Interviewer: The target is a DUF6922 domain-containing protein from Bacteria, and the binder is an antibody Fv, with H: marking its heavy chain and L: its light chain. Residues are counted straight along each chain.
Target sequence: MPEKMYALFWEYDPQTLSLDRDRDLIIGRVLSAAGWDGVRWLLSEFGESALTEWILRSRGKNLSPPRLRFWELVLSLPRSRVDEWLSEPGRKIWEERTAS
Starting binder: VH: EVQLVESGGGLVQPGGSLRLSCAASGFDIDDYLLHWVRQAPGKGLEWVASIWGLGDDTSYADSVKGRFTISADTSKNTAYLQMNSLRAEDTAVYYCARLIFVKRDVGLYVFFYYWGQGTLVTVSS VL: DIQMTQSPSSLSASVGDRVTITCRASQSISSGSLAWYQQKPGKAPKLLIYSTSNLQSGVPSRFSGSRSGTDFTLTISSLQPEDFATYYCQQDSLSMTWTFGQGTKVELK
Structures and outcomes alike are computed, not measured, so any binding effect we discuss is a model's prediction. Step 1 is H:Y32→I. What is its impact on binding strength?

Designer: Predicted binding strength decreases. H:Y32 is in CDR-H1, where its ring packs against the target's L73. Isoleucine is greasy too, but smaller and not aromatic, and it only grazes L73. H:L54 also loses its contact with the target's R67. The likely reason is lost contact area. The starting design remains the parent.

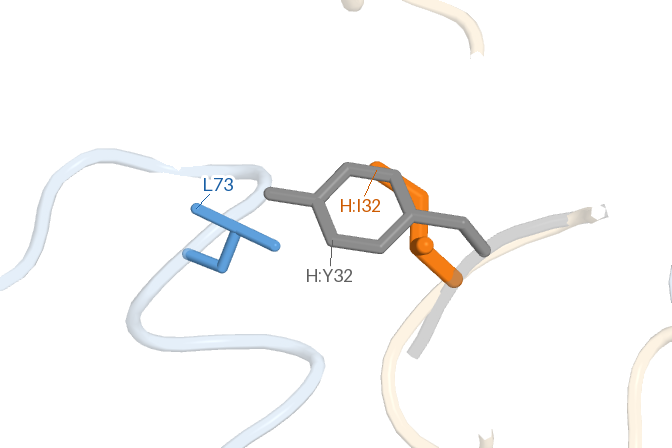
H:Y32→I beside the target's L73, with the old side chain in gray, the new one in orange and the target in blue. Throughout, dashed lines are the polar contacts of just the one model drawn; only those that persist from model to model count as bonds in the text.

Interviewer: Step 2 takes the parent and makes four heavy-chain mutations: H:W52→S + H:L54→N + H:K103→L + H:V106→Q. Better binder, worse binder, or equivalent?

Designer: Worse binder, by a large predicted margin: the model no longer settles on a dependable way of docking. In CDR-H2, H:W52 covered the target's G35, W36, V39 and F70, while H:L54 covered P66, R67 and F70. In CDR-H3, H:K103 formed a salt bridge with E48 and H:V106 paired backbone to backbone with S44. Small or polar side chains replace two greasy anchors, and leucine can't offer E48 a charge. That probably hurts, but the four can't be separated. The parent stays.

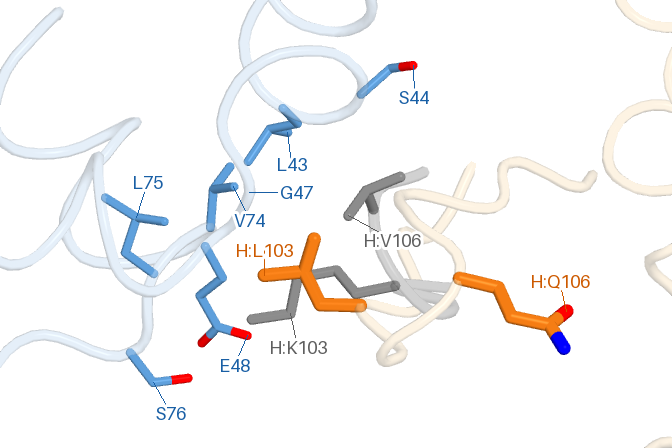
H:K103→L and H:V106→Q near the target's L43, S44, G47, E48, V74, L75 and S76.

Interviewer: Step 3 is H:L54→I + H:D57→V + H:L108→G + L:S95→F. Is this variant expected to keep, gain or lose binding?

Designer: Likely to lose binding, and heavily; again the predicted pose falls apart. Before the change, H:D57 in CDR-H2 used its side chain to hydrogen-bond the backbone of the target's W36, and H:L108 in CDR-H3 packed on W36 and L43. L:S95, in CDR-L3, only brushed D37 and R40. Valine can't make that hydrogen bond and glycine has no side chain to pack, which may explain much of the loss. The blame can't be divided further, and the parent is unchanged.

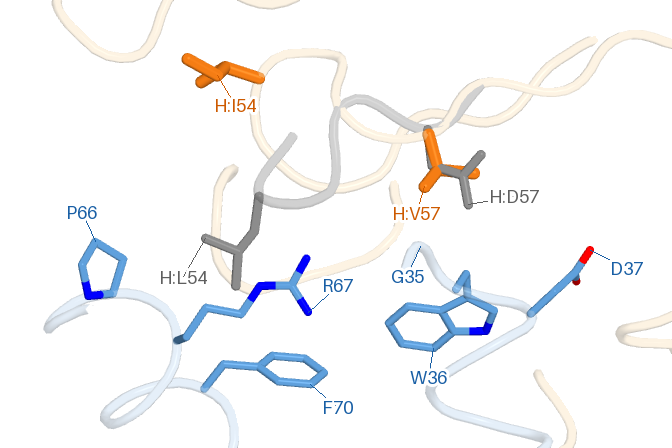
H:L54→I and H:D57→V laid onto the earlier design's pose, near the target's G35, W36, D37, P66, R67 and F70.

Interviewer: Step 4 returns to H:L108 with a single mutation, H:L108→K. Would it bind better or worse than the parent?

Designer: Better than the parent, the model predicts. The leucine's packing on the target's W36 and L43 goes. In exchange, the lysine packs on R40 and S44, and its backbone hydrogen-bonds to R40. A long, flexible side chain can suit a polar patch, though lysine beside arginine puts two positive charges close together, so the gain isn't obvious from chemistry alone. H:K108 is carried forward in the new parent.

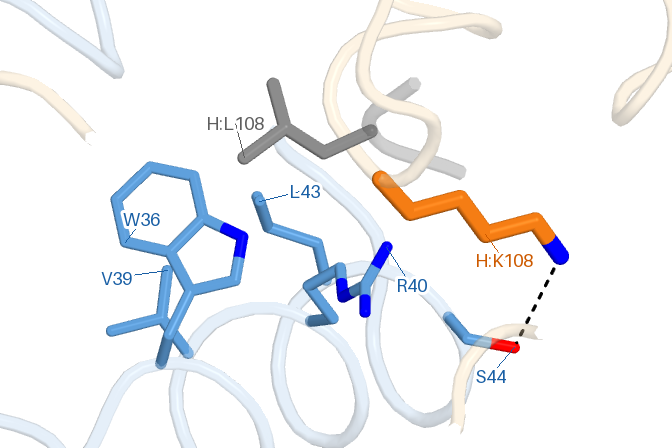
H:L108→K near the target's W36, V39, R40, L43 and S44.

Interviewer: Step 5 makes H:D31→E + H:Y32→S + H:D57→E + L:D92→S on that parent. Better, worse, or the same?

Designer: Worse, and by a wide predicted margin, with no reliable pose left. H:D31 and H:Y32 both packed on the target's L73, H:D57 held the backbone of W36, and L:D92 in CDR-L3 formed a salt bridge with R40. Serine at L:92 has no charge to pair with R40, and serine at H:32 is far smaller than tyrosine. Those are plausible causes, but the mutations came together. The parent stays.

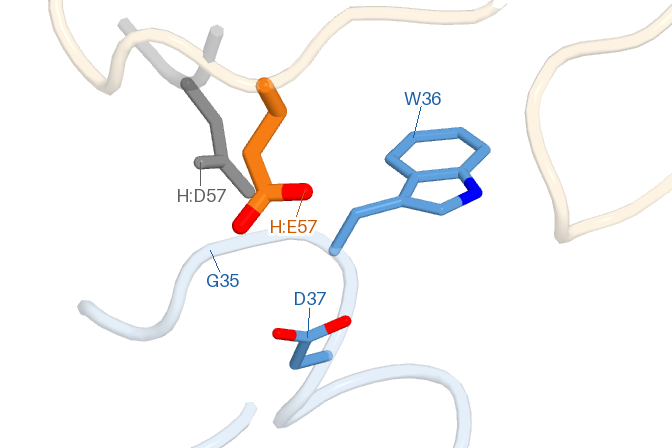
H:D57→E near the target's G35, W36 and D37.

Interviewer: Step 6 is H:G107→P + H:V110→F + L:D92→T + L:M96→L. What is the binding consequence?

Designer: Strongly reduced binding is predicted, and the docking is uncertain once more. H:V110 in CDR-H3 and L:M96 in CDR-L3 both packed on the target's W36, L:D92 was paired with R40, and H:G107 lightly touched L43. Threonine, like serine, gives up the negative charge facing R40. Phenylalanine is also much bulkier than valine, and proline stiffens a loop. Any of these could contribute, and none is isolated. The parent holds.

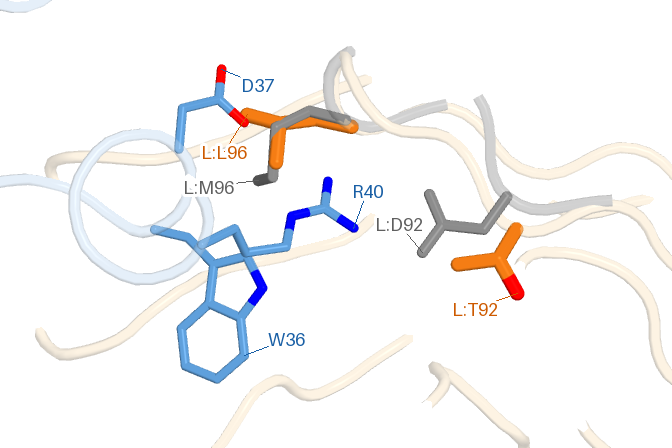
L:D92→T and L:M96→L laid onto the earlier design's pose, near the target's W36, D37 and R40.

Interviewer: Step 7 keeps one of those mutations and pairs it with a smaller residue at H:110: H:V110→A + L:M96→L. What is the impact on binding strength?

Designer: Predicted binding strength decreases sharply, and the pose is lost. Both original residues packed on the target's W36, one from each chain. Alanine is smaller than valine, so W36 probably loses some cover there, but this pair doesn't say which mutation matters more. The parent remains as it was.

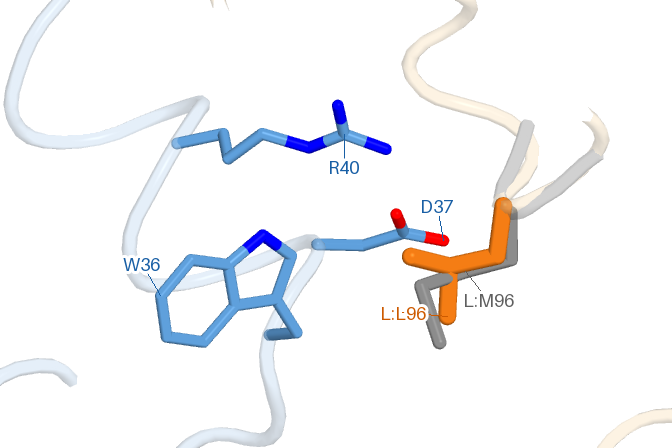
L:M96→L laid onto the earlier design's pose, near the target's W36, D37 and R40.

Interviewer: Step 8 puts leucine back at H:108 and changes a light-chain aromatic: H:K108→L + L:W98→Y. Better binder, worse binder, or equivalent?

Designer: Worse binder, according to the prediction. Yet the contacts look healthy: H:L108 regains the target's W36 and L43, and its backbone still hydrogen-bonds to R40. H:K103 packs on E48, and the backbone of L:S93 gains a hydrogen bond to R40. The one visible loss is small, since L:W98 only brushed R40 and L:Y98 has no steady contact. The contacts don't explain the result. H:K108 and L:W98 stay in the parent.

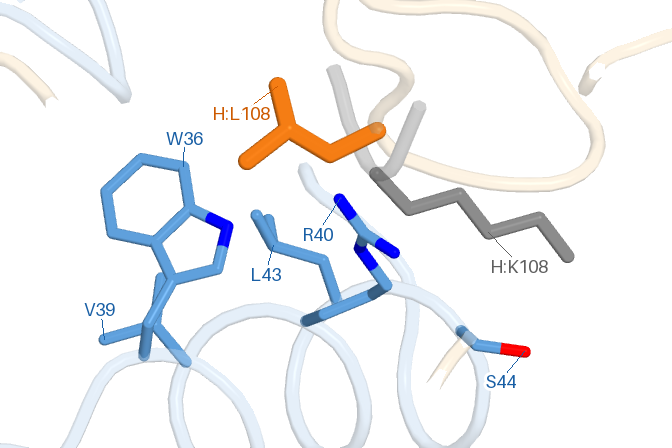
H:K108→L near the target's W36, V39, R40, L43 and S44.

Interviewer: Step 9 is a single mutation in CDR-H3, H:F101→V. Is it expected to keep, gain or lose binding?

Designer: Likely to lose binding, by a large margin. H:F101 packs on the target's W36, and with valine there the model finds no dependable pose. Valine is still greasy, so the likely shortfall is size and aromatic surface. Nothing else changed, so this loss belongs to position 101. The parent stays.

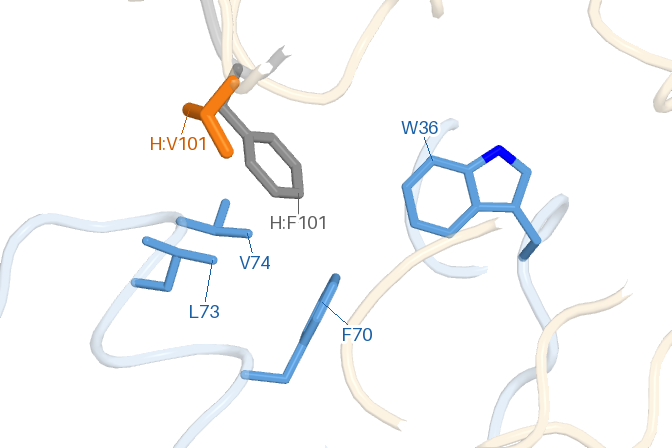
H:F101→V near the target's W36, F70, L73 and V74.

Interviewer: Step 10 is H:D31→L + L:S30→N. Would it bind better or worse than the parent?

Designer: Better than the parent, by prediction. H:D31, in CDR-H1, packed only on the target's L73. H:L31 reaches P66 and F70 as well, and H:V106 gains packing on V74. A greasy side chain probably suits this greasy patch better than a charged one. L:S30 has no steady target contact before or after the change to asparagine, so the new contacts point to H:31, although the two weren't tested apart. Both are carried forward.

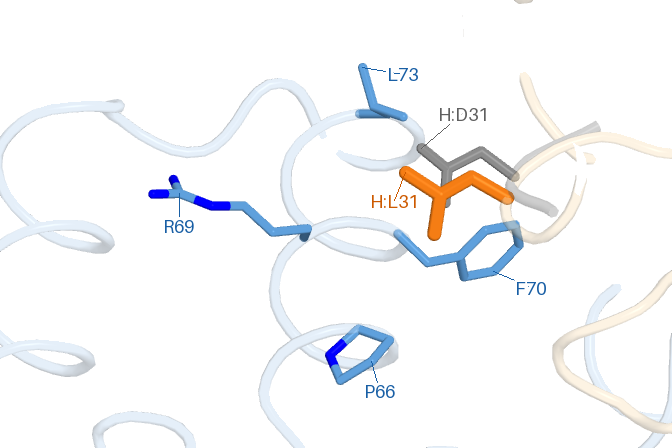
H:D31→L near the target's P66, R69, F70 and L73.

Interviewer: Step 11 tries leucine at H:108 again, in new company: H:K108→L + H:F112→M + L:S93→Y + L:S95→G. Better, worse, or the same?

Designer: Better, the model predicts. In this parent H:K108 barely touched the target's R40. H:L108 packs on W36, R40 and L43, and its backbone hydrogen-bonds to R40. Two backbone pairings also appear, H:D105 with E48 and H:G107 with L43, while H:V106 loses V74. H:112 and L:93 have no steady contact either way, and L:95 only grazes D37 and R40. Leucine's greasy surface probably helps against W36 and L43, but it fared worse in step 8, so its surroundings seem to matter. All four mutations join the parent.

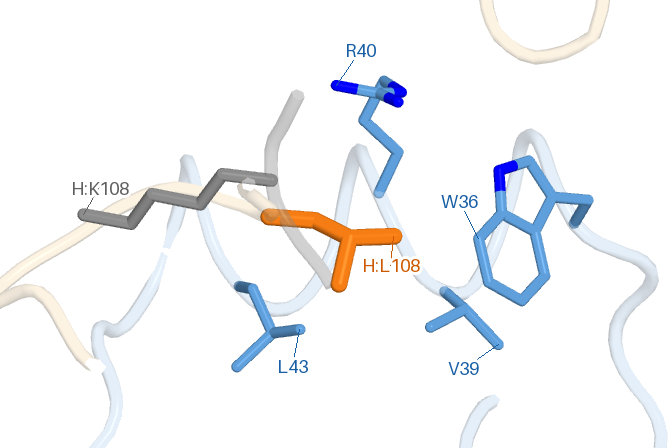
H:K108→L near the target's W36, V39, R40 and L43.

Interviewer: Step 12 is H:W52→Y + H:F101→L + H:R104→K + L:L94→I. What is the binding consequence?

Designer: Greatly reduced binding is predicted, this time with the interface still visible. H:Y52 touches the same target residues as the tryptophan did: G35, W36, V39 and F70. H:L101, however, keeps only W36, where the phenylalanine also packed on F70 and V74. The backbone pairings of H:D105 and H:G107 vanish too. The smaller, non-aromatic residue at 101 is a likely contributor, though not a proven one. The parent stays.

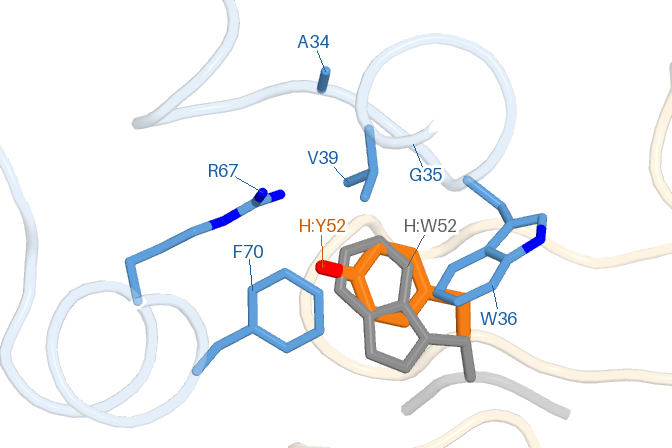
H:W52→Y near the target's A34, G35, W36, V39, R67 and F70.

Interviewer: Step 13 is H:L54→M alone. What is the impact on binding strength?

Designer: Predicted binding strength decreases. Methionine packs on the same three target residues as leucine, P66, R67 and F70, and H:K103 even gains a hydrogen bond to S76. The contacts give no reason for the loss. H:L54 stays in the parent.

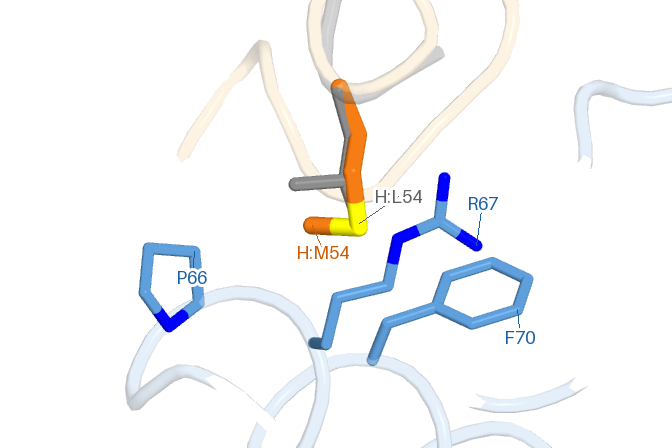
H:L54→M near the target's P66, R67 and F70.

Interviewer: Step 14 is H:L34→M + L:M96→L. Better binder, worse binder, or equivalent?

Designer: Equivalent, as far as the model can tell. H:34 has no steady target contact with either residue. L:M96 packed on the target's W36, whereas L:L96 only skims K4 and D37. H:F101 loses F70, and H:K103 gains a hydrogen bond to S76. Those shifts may offset one another. With no predicted gain, the parent is kept.

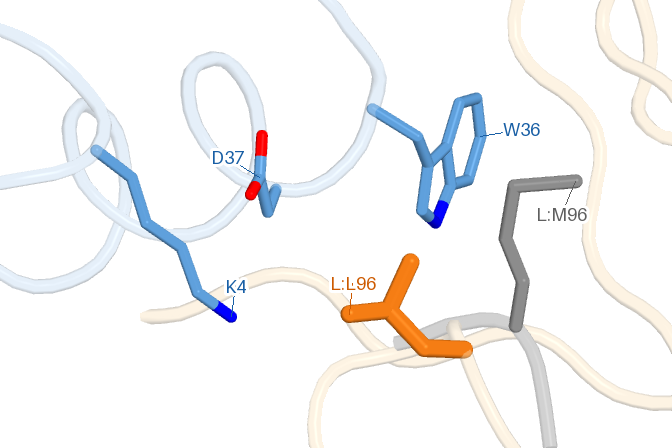
L:M96→L near the target's K4, W36 and D37.

Interviewer: Step 15 tests H:V110→A by itself. Is it expected to keep, gain or lose binding?

Designer: Likely to lose binding. Alanine barely reaches the target's W36, which valine had packed on. The backbone pairings of H:D105 with E48 and H:G107 with L43 disappear. New backbone hydrogen bonds from L:Y93 to R40 and L:G95 to D37 don't make up for it in the prediction. Alanine's smaller size is the simplest explanation. The parent is unchanged.

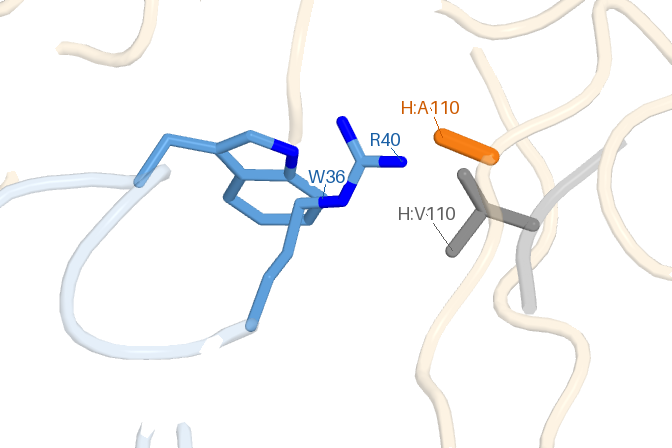
H:V110→A near the target's W36 and R40.

Interviewer: Which design stands as the best, and how does it compare with the start?

Designer: The parent set in step 11, which is predicted to bind far better than the starting design. It carries H:D31→L, H:F112→M, L:S30→N, L:S93→Y and L:S95→G, with H:108 back to its original leucine.
Best design: VH: EVQLVESGGGLVQPGGSLRLSCAASGFDIDLYLLHWVRQAPGKGLEWVASIWGLGDDTSYADSVKGRFTISADTSKNTAYLQMNSLRAEDTAVYYCARLIFVKRDVGLYVFMYYWGQGTLVTVSS VL: DIQMTQSPSSLSASVGDRVTITCRASQSINSGSLAWYQQKPGKAPKLLIYSTSNLQSGVPSRFSGSRSGTDFTLTISSLQPEDFATYYCQQDYLGMTWTFGQGTKVELK

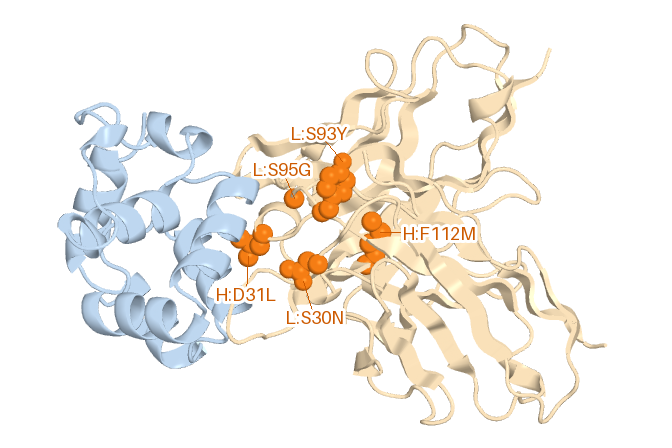
The whole final complex, with the target in pale blue, the binder in pale orange and the side chains that differ from the start as orange spheres.

Interviewer: So what does this target want from a binder?

Designer: The predictions favor a greasy surface built around the target's W36, with charges at its edges. H:F101 is the clearest anchor: valine alone was heavily penalized, so keep a large aromatic there. Keep valine at H:110, since alanine lost ground alone, and tyrosine at H:32, since isoleucine did. H:L54 is best left alone, as even methionine cost something. H:W52 looks important, but it was only ever changed in company.

At H:31, leucine appears to suit the patch of P66, F70 and L73 better than aspartate. H:108 depends on context: lysine and leucine each helped in one setting, while glycine appeared only in a failed group.

For the charges, keep H:K103 facing E48, L:D92 facing R40, and H:D57 holding the backbone of W36. Every variant that changed them fared much worse, though always alongside other mutations. L:M96 seems more forgiving, since leucine was tolerated in step 14. Above all, avoid shrinking the greasy contacts around W36 or giving up the charges that face E48 and R40.